Q: The target is an SRPBCC domain-containing protein from a Chloroflexota bacterium.

Target sequence: MTTRTDGTPIRHVVRVEAPIDIVRTYFTDPKRIVEWWPTRATVDLRVGGELKFEFDQPDGRTDSARGTFVELARDRIVLTWGFDRDAALPPGSSRVEITLEADGRATVVRLEHRGLPETHRRSHDDGWAYFLSRLTSVARSNA

Starting minibinder: SRKEKYLREYRKLKEEAREAIDEEVERKLERFIRILENLRPETMFDQIVLRSVRRELKEMLERR

Computed backbone of the complex, before any changes:
């Protein structure tokens, strides 16, 4: 079986019981980002700015993801995404697109991840479902 | 998928533990944590997810 990049995006939608401006901080503020996603986060919050997330593993190793911001609006954030030590998904090789829509006192978060190789689609589909569930729990508790 | 299967089990256990952590739920959590420790995920993102799931479940046991 030959693995190749699939143009079809992975899509997830979750409803977060917090206002749009609060939910947005979970994608832009390192202090909030680390509550649901990486161990450590560095963010240069501007278009063209770099982000770096670090994930500590039980064996003492640290994995790093990096990206750049492509769009930064109140209701839409687009960033590139990849891992330093993943030849099939290096930094810059994929895009994560996040759209926020107010729904009363809550926010609907739509996430699309484009440019994933076939070998990484299922893992990211499952992983985004998990992490977005963590986001809904953490943001509700802090709101 | 295999990944989705353990995430469904994780969500079920999390819901059960949210209501109450009795001796039965505690045994389920301990058993499931051991299963997760023996997995060998292939991608870096799977490893990251697995680490986060294990850590969360262990914290539930410690806090009750």
């Amino acid at each position: 079986m030959t693995t190749r990049t699939d143009g079809t995006p992975i899509r997830h939608v979750v409803r977060v019981e917090a206002p749009i401006d609060i939910v947005r901080t979970y994608f832009t503020d390192p202090k909030r980002i680390v509550e649901w996603w990486p161990t450590r986060a560095t963010v240069d919050l501007r278009v063209g700015g770099e982000l770096k997330f670090e994930f500590d593993q039980p064996d003492g190793r640290t994995d790093s993801a990096r990206g750049t911001f492509v769009e930064l609006a109140r209701d839409r954030i687009v960033l590139t995404w990849g891992f330093d030590r993943d030849a099939a998904l290096p930094p810059g090789s994929s895009r994560v697109e996040i759209t926020l829509e107010a729904d009363g006192r809550a926010t609907v978060v739509r996430l699309e991840h484009r440019g994933l190789p076939e070998t990484h689609r299922r893992s990211h589909d499952d992983g985004w479902a998990y992490f977005l569930s963590r986001l809904t729990s953490v943001a509700r508790s802090n709101a | 998928s295999r990944k989705e299967k353990y995430l469904r089990e994780y969500r079920k256990l999390k819901e059960e533990a949210r209501e109450a952590i009795d001796e039965e739920v505690e045994r389920k959590l301990e058993r499931f944590i051991r299963i997760l420790e023996n997995l060998r995920p292939e991608t870096m993102f799977d490893q990251i997810v697995l680490r986060s799931v294990r850590r969360e479940l262990k914290e539930m046991l410690e806090r009750r």

A: All structures and outcomes here are computed predictions, not measurements.

Q: The first trial makes K14N in the binder's helix 1 and D46N in helix 3. Neither old residue has known contacts, since the starting design has no reliable placement on the target. Is predicted binding up, down or flat?

A: Down. The variant cannot be placed reliably either, so no contacts explain the drop. The starting design stays.

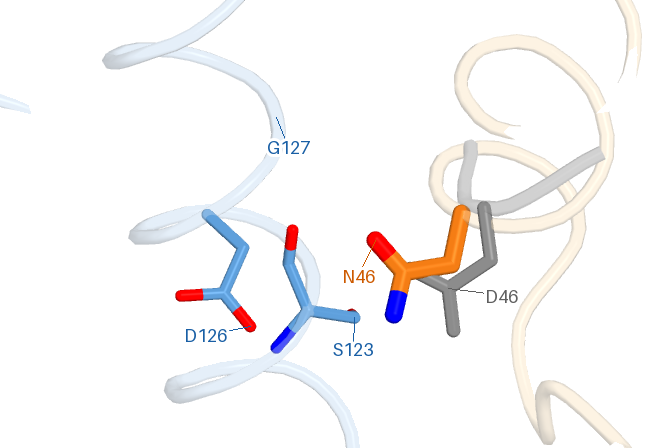
D46N near target Ser123, Asp126 and Gly127, with the old side chain gray, the new one orange and target residues blue. In every panel, a dashed line is a polar contact in that particular model; the description keeps to bonds found in a majority of the models.

Q: Do Q47L and E56R, both in helix 3 and also without known contacts, damage the interface?

A: Yes, predicted binding suffers. The binder's position remains uncertain, leaving the cause unclear, and both changes are dropped.

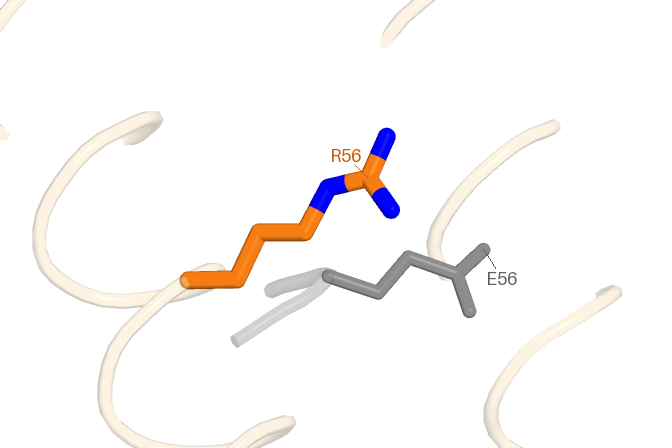
E56R, with the old binder laid onto the new pose and no target residue near enough to draw.

Q: R51Q replaces a helix 3 arginine with no established partner. True or false: this variant and the starting design are predicted to bind about equally?

A: False; the variant is predicted to bind better and becomes the best design so far. It now docks in a defined way, with Gln51 against target Pro58. A shorter, neutral side chain may fit more easily beside that loop.

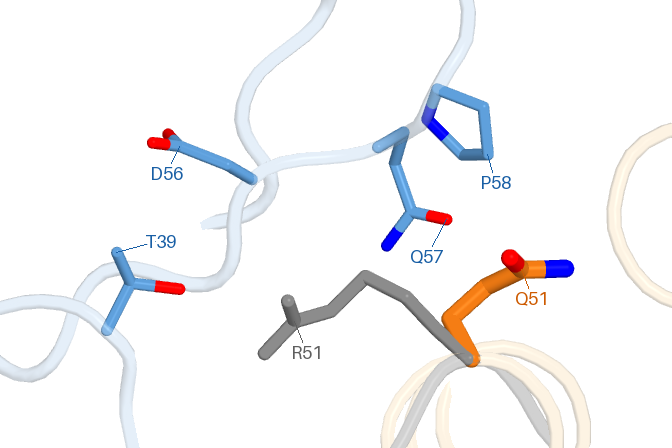
R51Q beside target Thr39, Asp56, Gln57 and Pro58.

Q: Q51L puts leucine in place of that glutamine on target Pro58. Up, down or flat?

A: Down, in the prediction, and the defined placement is lost. Glutamine outdoes both arginine and leucine, suggesting that this spot suits a polar but uncharged residue. Gln51 stays.

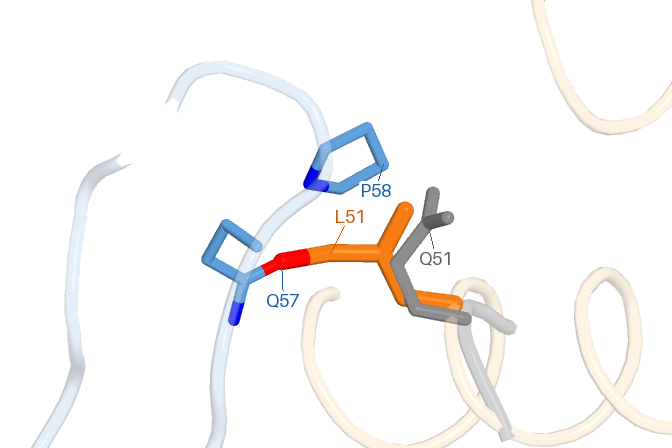
Q51L beside target Gln57 and Pro58.

Q: Binder Ile48, in helix 3, nestles against target Phe55, Phe83 and Phe131. Does I48K harm the interface?

A: Yes, predicted binding suffers badly, and the binder no longer docks convincingly. The three phenylalanines form a hydrophobic patch, where burying a lysine's charge is probably costly.

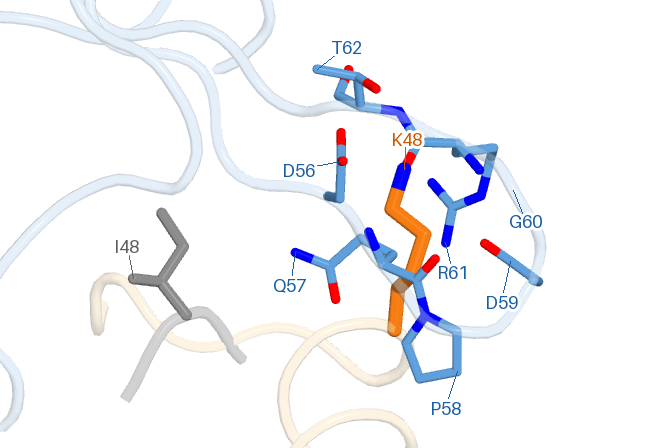
I48K laid onto the earlier pose, near target residues Asp56 through Thr62.

Q: Next, I48N alters the same isoleucine, while L7Y replaces a helix 1 leucine that grazes target Asp126. True or false: predicted binding about matches the best design so far?

A: False; it is predicted to be weaker, with no dependable placement. Polar asparagine plausibly suits the aromatic patch poorly, though the new tyrosine could also be responsible.

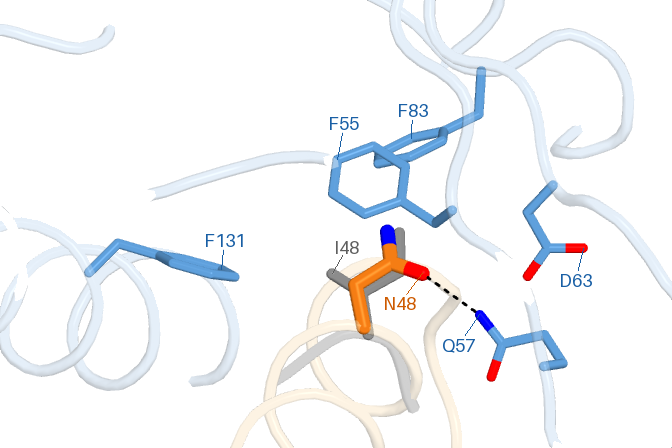
I48N among target Phe55, Gln57, Asp63, Phe83 and Phe131.

Q: I48Y and V49Y replace that isoleucine and its helix 3 neighbor, which rests on target Gly127, Tyr130 and Phe131. Which way does binding go?

A: Far down, by the prediction, and the docking becomes uncertain. Two bulky rings may overcrowd a closely fitted surface, but their effects cannot be separated.

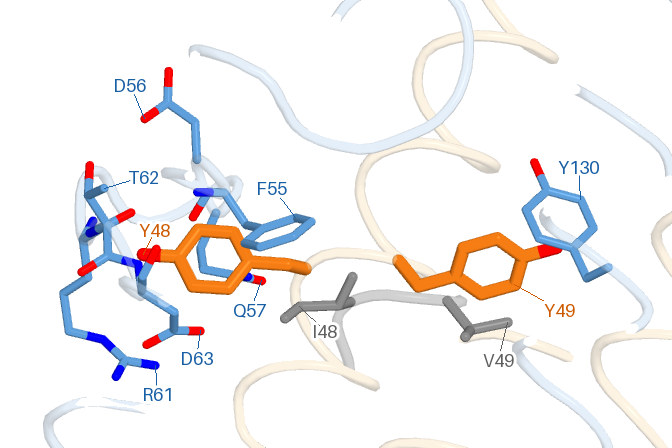
I48Y and V49Y laid onto the earlier pose, near target residues including Phe55, Gln57 and Tyr130.

Q: Binder Arg40, in a loop, forms a salt bridge with target Asp59. Binder Glu56 forms one with target Arg134 and hydrogen-bonds to target Tyr130. Do R40E and E56M hurt?

A: Yes, binding likely suffers, and no clear pose is predicted. One change reverses a charge facing an aspartate and the other removes a charge facing an arginine, so either could contribute.

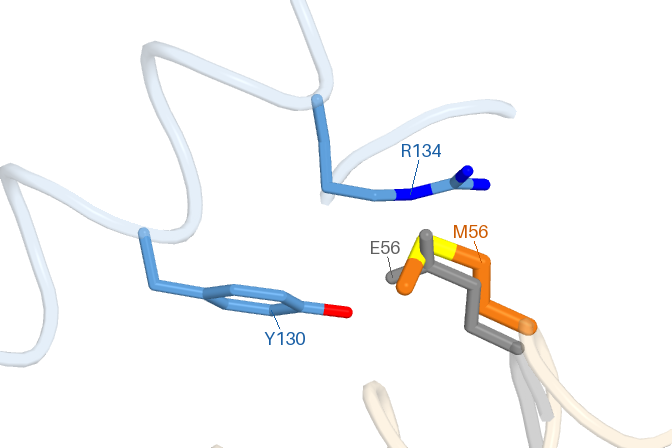
E56M beside target Tyr130 and Arg134.

Q: E4Q replaces a helix 1 glutamate that pairs with target Arg122 but lies near the like-charged target Asp126. With it comes I48T, on the phenylalanine patch. True or false: predicted binding stays about equal?

A: True, so neither is kept. Gln4 only brushes those two partners, and Thr48 holds target Phe55 and Phe83 but not Phe131. Elsewhere, the binder gains contacts with target His120, Ser123 and Tyr130 and loses others with Gln57, Pro58 and Asp59. Threonine branches at its beta carbon like isoleucine, which may preserve the fit, although E4Q could be masking a cost.

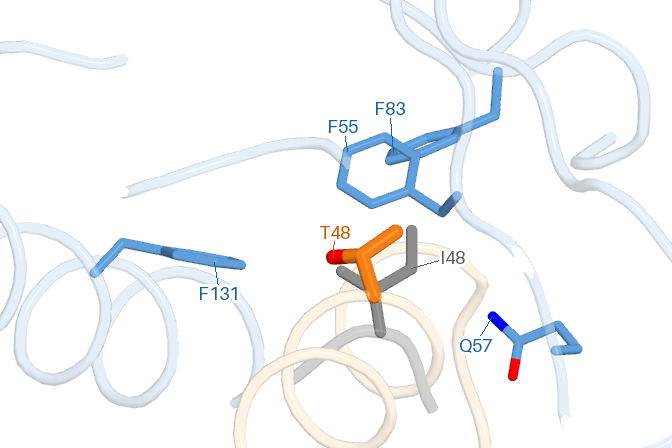
I48T among target Phe55, Gln57, Phe83 and Phe131.

Q: R40D replaces the arginine paired with target Asp59, and I48L the isoleucine on the phenylalanines. Up, down or flat?

A: Predicted binding is down, with no trustworthy placement. The new aspartate may repel target Asp59, or leucine's different branching may fit the patch less well.

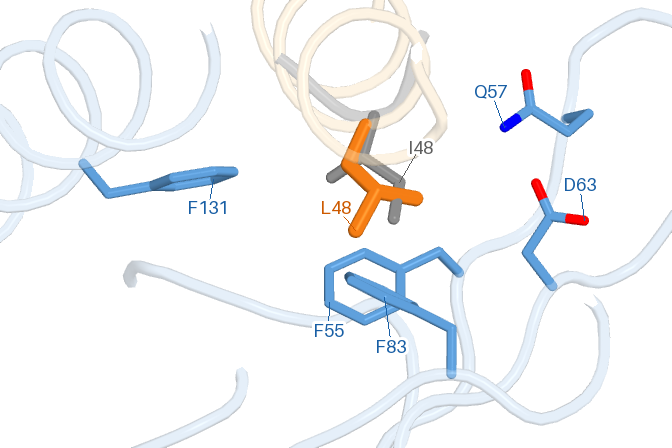
I48L among target Phe55, Gln57, Asp63, Phe83 and Phe131.

Q: In binder helix 3, Phe45 lies against target Phe83, Ser123, His124, Gly127 and Phe131, while Arg55 just reaches target Thr39 and Asp56. Do F45H and R55K damage the interface?

A: Yes, predicted binding suffers greatly, and the pose is unresolved. Position 45 is the more involved in the interface, but that does not establish which change is responsible.

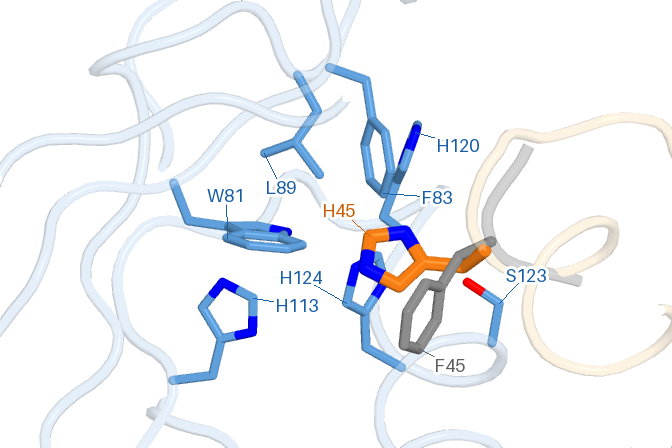
F45H laid onto the earlier pose, near target residues including Phe83, Ser123 and His124.

Q: M44I replaces a helix 3 methionine touching target Asp63, Phe83 and Arg85. True or false: it about matches the best design so far, still the R51Q variant?

A: True, they are predicted to bind about equally, and Met44 stays. Ile44 keeps those partners and adds target Asp86. Binder Thr43 gains target Ser123, while links to target Gln57 and Asp59 disappear, so gains and losses may cancel.

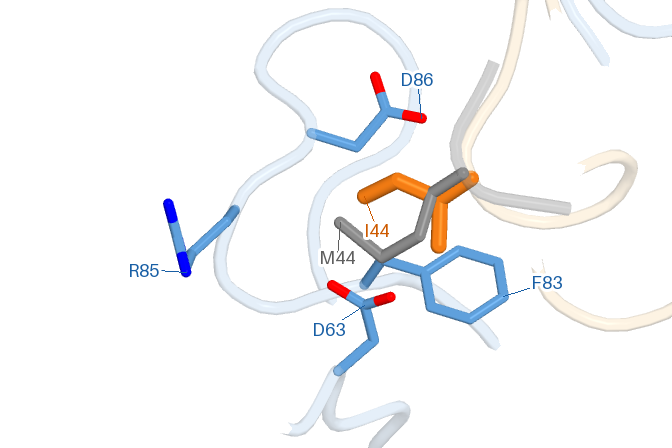
M44I beside target Asp63, Phe83, Arg85 and Asp86.

Q: F45Q replaces the ring lying across target Phe83 and the helix from Ser123 to Phe131. E56D shortens the acid that meets target Tyr130 and Arg134. Up, down or flat?

A: Far up, in the prediction, and both changes carry forward. Gln45 touches just target Ser123 and His124. Binder Asp56 keeps the salt bridge to target Arg134 without the tyrosine hydrogen bond. Binder Asp46 now pairs with target Arg122, although the bridge to target Asp59 goes and binder Lys3 and Lys14 come close to target arginines. Helix 3 may seat better, but the contacts hardly explain so large a gain, and neither change can be credited alone.

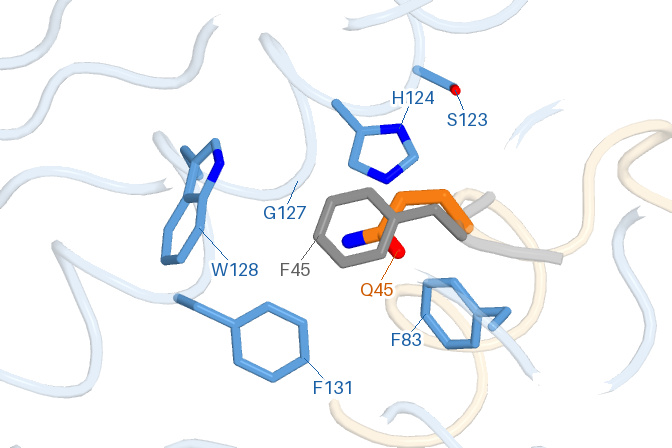
F45Q among target Phe83, Ser123, His124, Gly127, Trp128 and Phe131.

Q: In this design, Leu7 of helix 1 leans on target Tyr130. Does L7I weaken the interface?

A: No, it is predicted to benefit binding, and it is kept. Ile7 has no lasting target contact, but the binder shifts. In its helix 2, Arg31 hydrogen-bonds to target Ser133, and Phe32 meets target Tyr130 and Ser133. In helix 1, Tyr10 leaves that tyrosine, and Lys3 and Lys14 move away from target Arg122 and Arg134. The benefit seems indirect, through closer helix 2 packing and less repulsion.

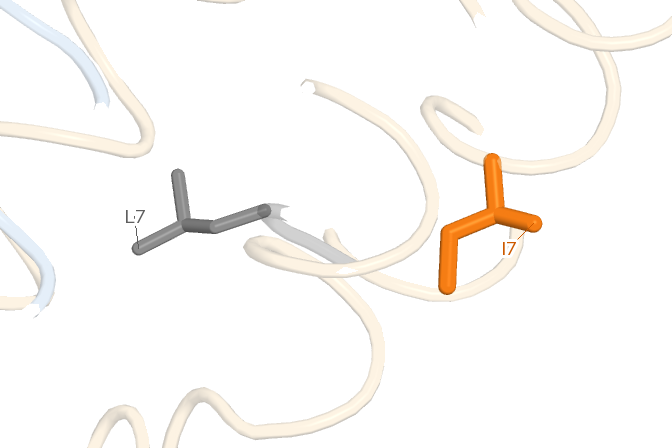
L7I, with the old binder laid onto the new pose and no target residue near enough to draw.

Q: In helix 2, R31L replaces the arginine bonded to target Ser133, and N38R an asparagine that skims target Arg122 and Asp126. True or false: predicted binding is about unchanged?

A: False; the variant is predicted to bind better and becomes the best design so far. Leu31 sits against target Ala129, Arg38 forms a salt bridge with target Asp126, and binder Glu59 gains one with target Arg134. Nonpolar packing, charge pairing or both may account for the gain.

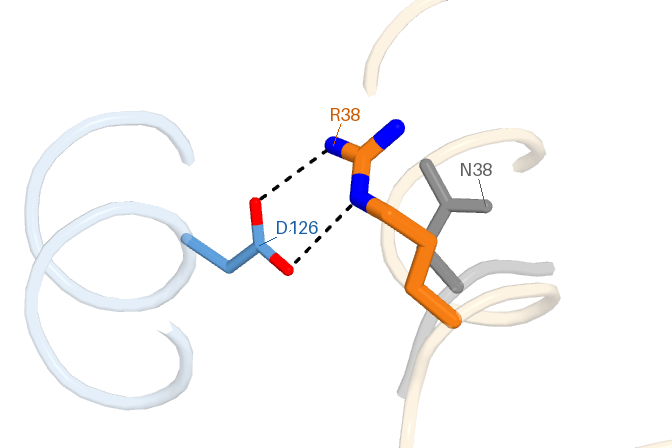
N38R beside target Asp126.

Q: Binder Ser52, in helix 3, touches target Tyr130 and Phe131 and hydrogen-bonds to the tyrosine through both side chain and backbone. Up, down or flat after S52G?

A: Predicted binding is far down. Gly52 retains only the backbone bond. Binder Asp56 picks up target Tyr130, but binder Phe32 and Glu59 lose target Ser133 and Arg134, respectively. Serine probably fills a small polar niche, and glycine may also loosen the helix.

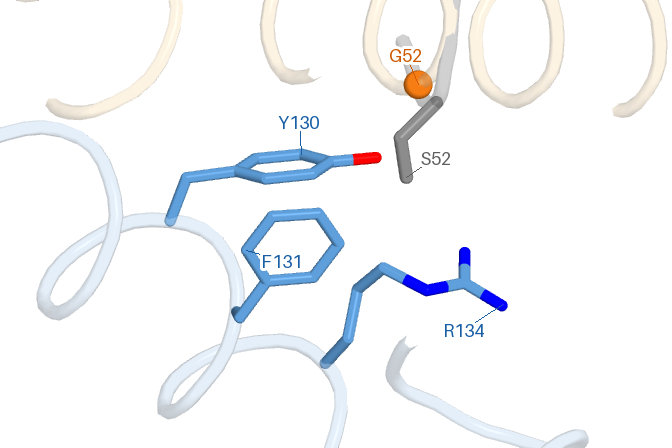
S52G beside target Tyr130, Phe131 and Arg134.

Q: Binder Glu24, in helix 2, forms a salt bridge with target Arg140. Is E24Y damaging?

A: Yes, predicted binding suffers severely, and the binder has no assured placement. Tyrosine cannot supply the negative charge, which suggests that this bridge helps anchor helix 2.

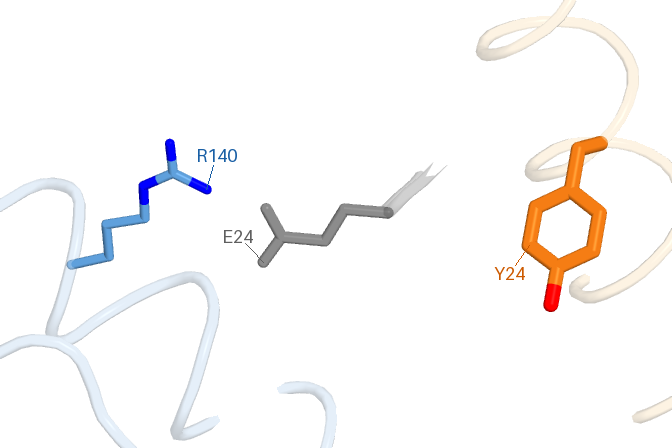
E24Y laid onto the earlier pose, beside target Arg140.

Q: E42N alters a loop glutamate with no stable target partner, and Q47H a helix 3 glutamine hydrogen-bonded to target Arg61. True or false: the variant about equals the best design so far?

A: False; it is predicted to bind far worse. Asn42 likewise has no steady partner, His47 makes only glancing contact with target Gln57, and binder Glu59 loses target Arg134. The missing hydrogen bond may matter, but so may removing a negative charge from a binder facing many arginines.

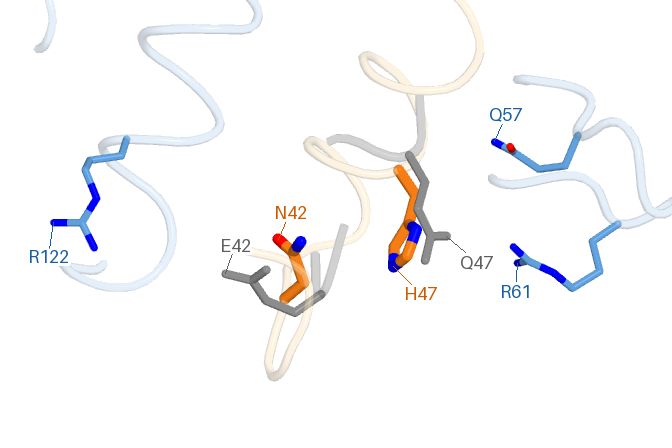
Q47H and E42N with target Gln57, Arg61 and Arg122.

Q: R2S replaces a helix 1 arginine lightly touching target Pro58, and S52G again removes the serine on target Tyr130 and Phe131. Up, down or flat?

A: Far down, as predicted against the best design so far. Gly52 again keeps only its backbone bond, and the same contacts with target Ser133 and Arg134 vanish, despite a hydrogen bond from binder Asp56 to target Tyr130. S52G alone gives a large drop, so it probably explains this one.

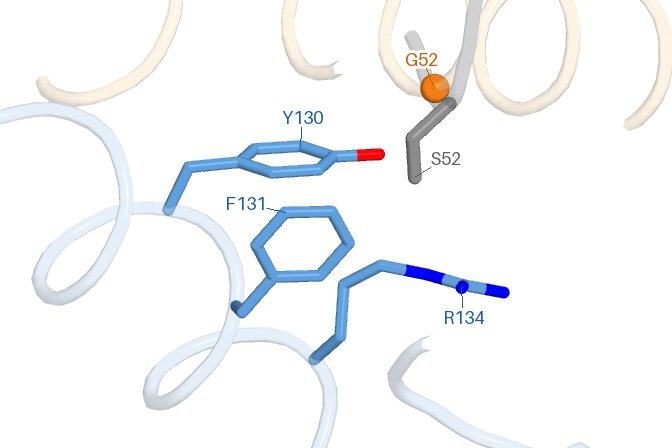
S52G with target Tyr130, Phe131 and Arg134.

Q: Which design is best overall?

A: The one carrying L7I, R31L, N38R, F45Q, R51Q and E56D. It has a confidently modelled interface and is predicted to bind far better than the start.

Final sequence: SRKEKYIREYRKLKEEAREAIDEEVERKLELFIRILERLRPETMQDQIVLQSVRRDLKEMLERR

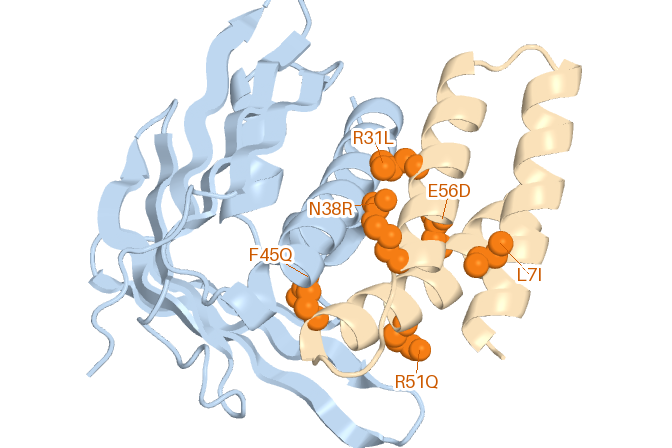
The final complex, with the target pale blue, the binder pale orange and side chains that differ from the start as orange spheres.

Q: What does this target want from a binder?

A: The predictions favor helix 3 lying across target Phe55, Phe83, Tyr130 and Phe131. At its center, the binder uses compact, beta-branched Ile48 and Val49, with Ser52 hydrogen-bonding to the tyrosine. Methionine or isoleucine serves at binder position 44, and neutral, polar glutamines occupy 45, 47 and 51, though only the last is tested alone. Helix 2 adds nonpolar Leu31, Phe32 and Ile35 around target Ala129 and Tyr130, an arrangement that binder Ile7 seems to encourage.

Around that core, the predictions favor complementary charges: binder Glu24 with target Arg140, binder Asp46 with target Arg122, binder Asp56 and Glu59 with target Arg134, and binder Arg38 with target Asp126.

The clearest things they disfavor in the binder are lysine at 48, glycine at 52, tyrosine at 24, and arginine or leucine at 51. Tyrosines at 48 and 49, leucine or asparagine at 48, and histidine at 45 or 47 also look risky, though that evidence comes only from paired changes.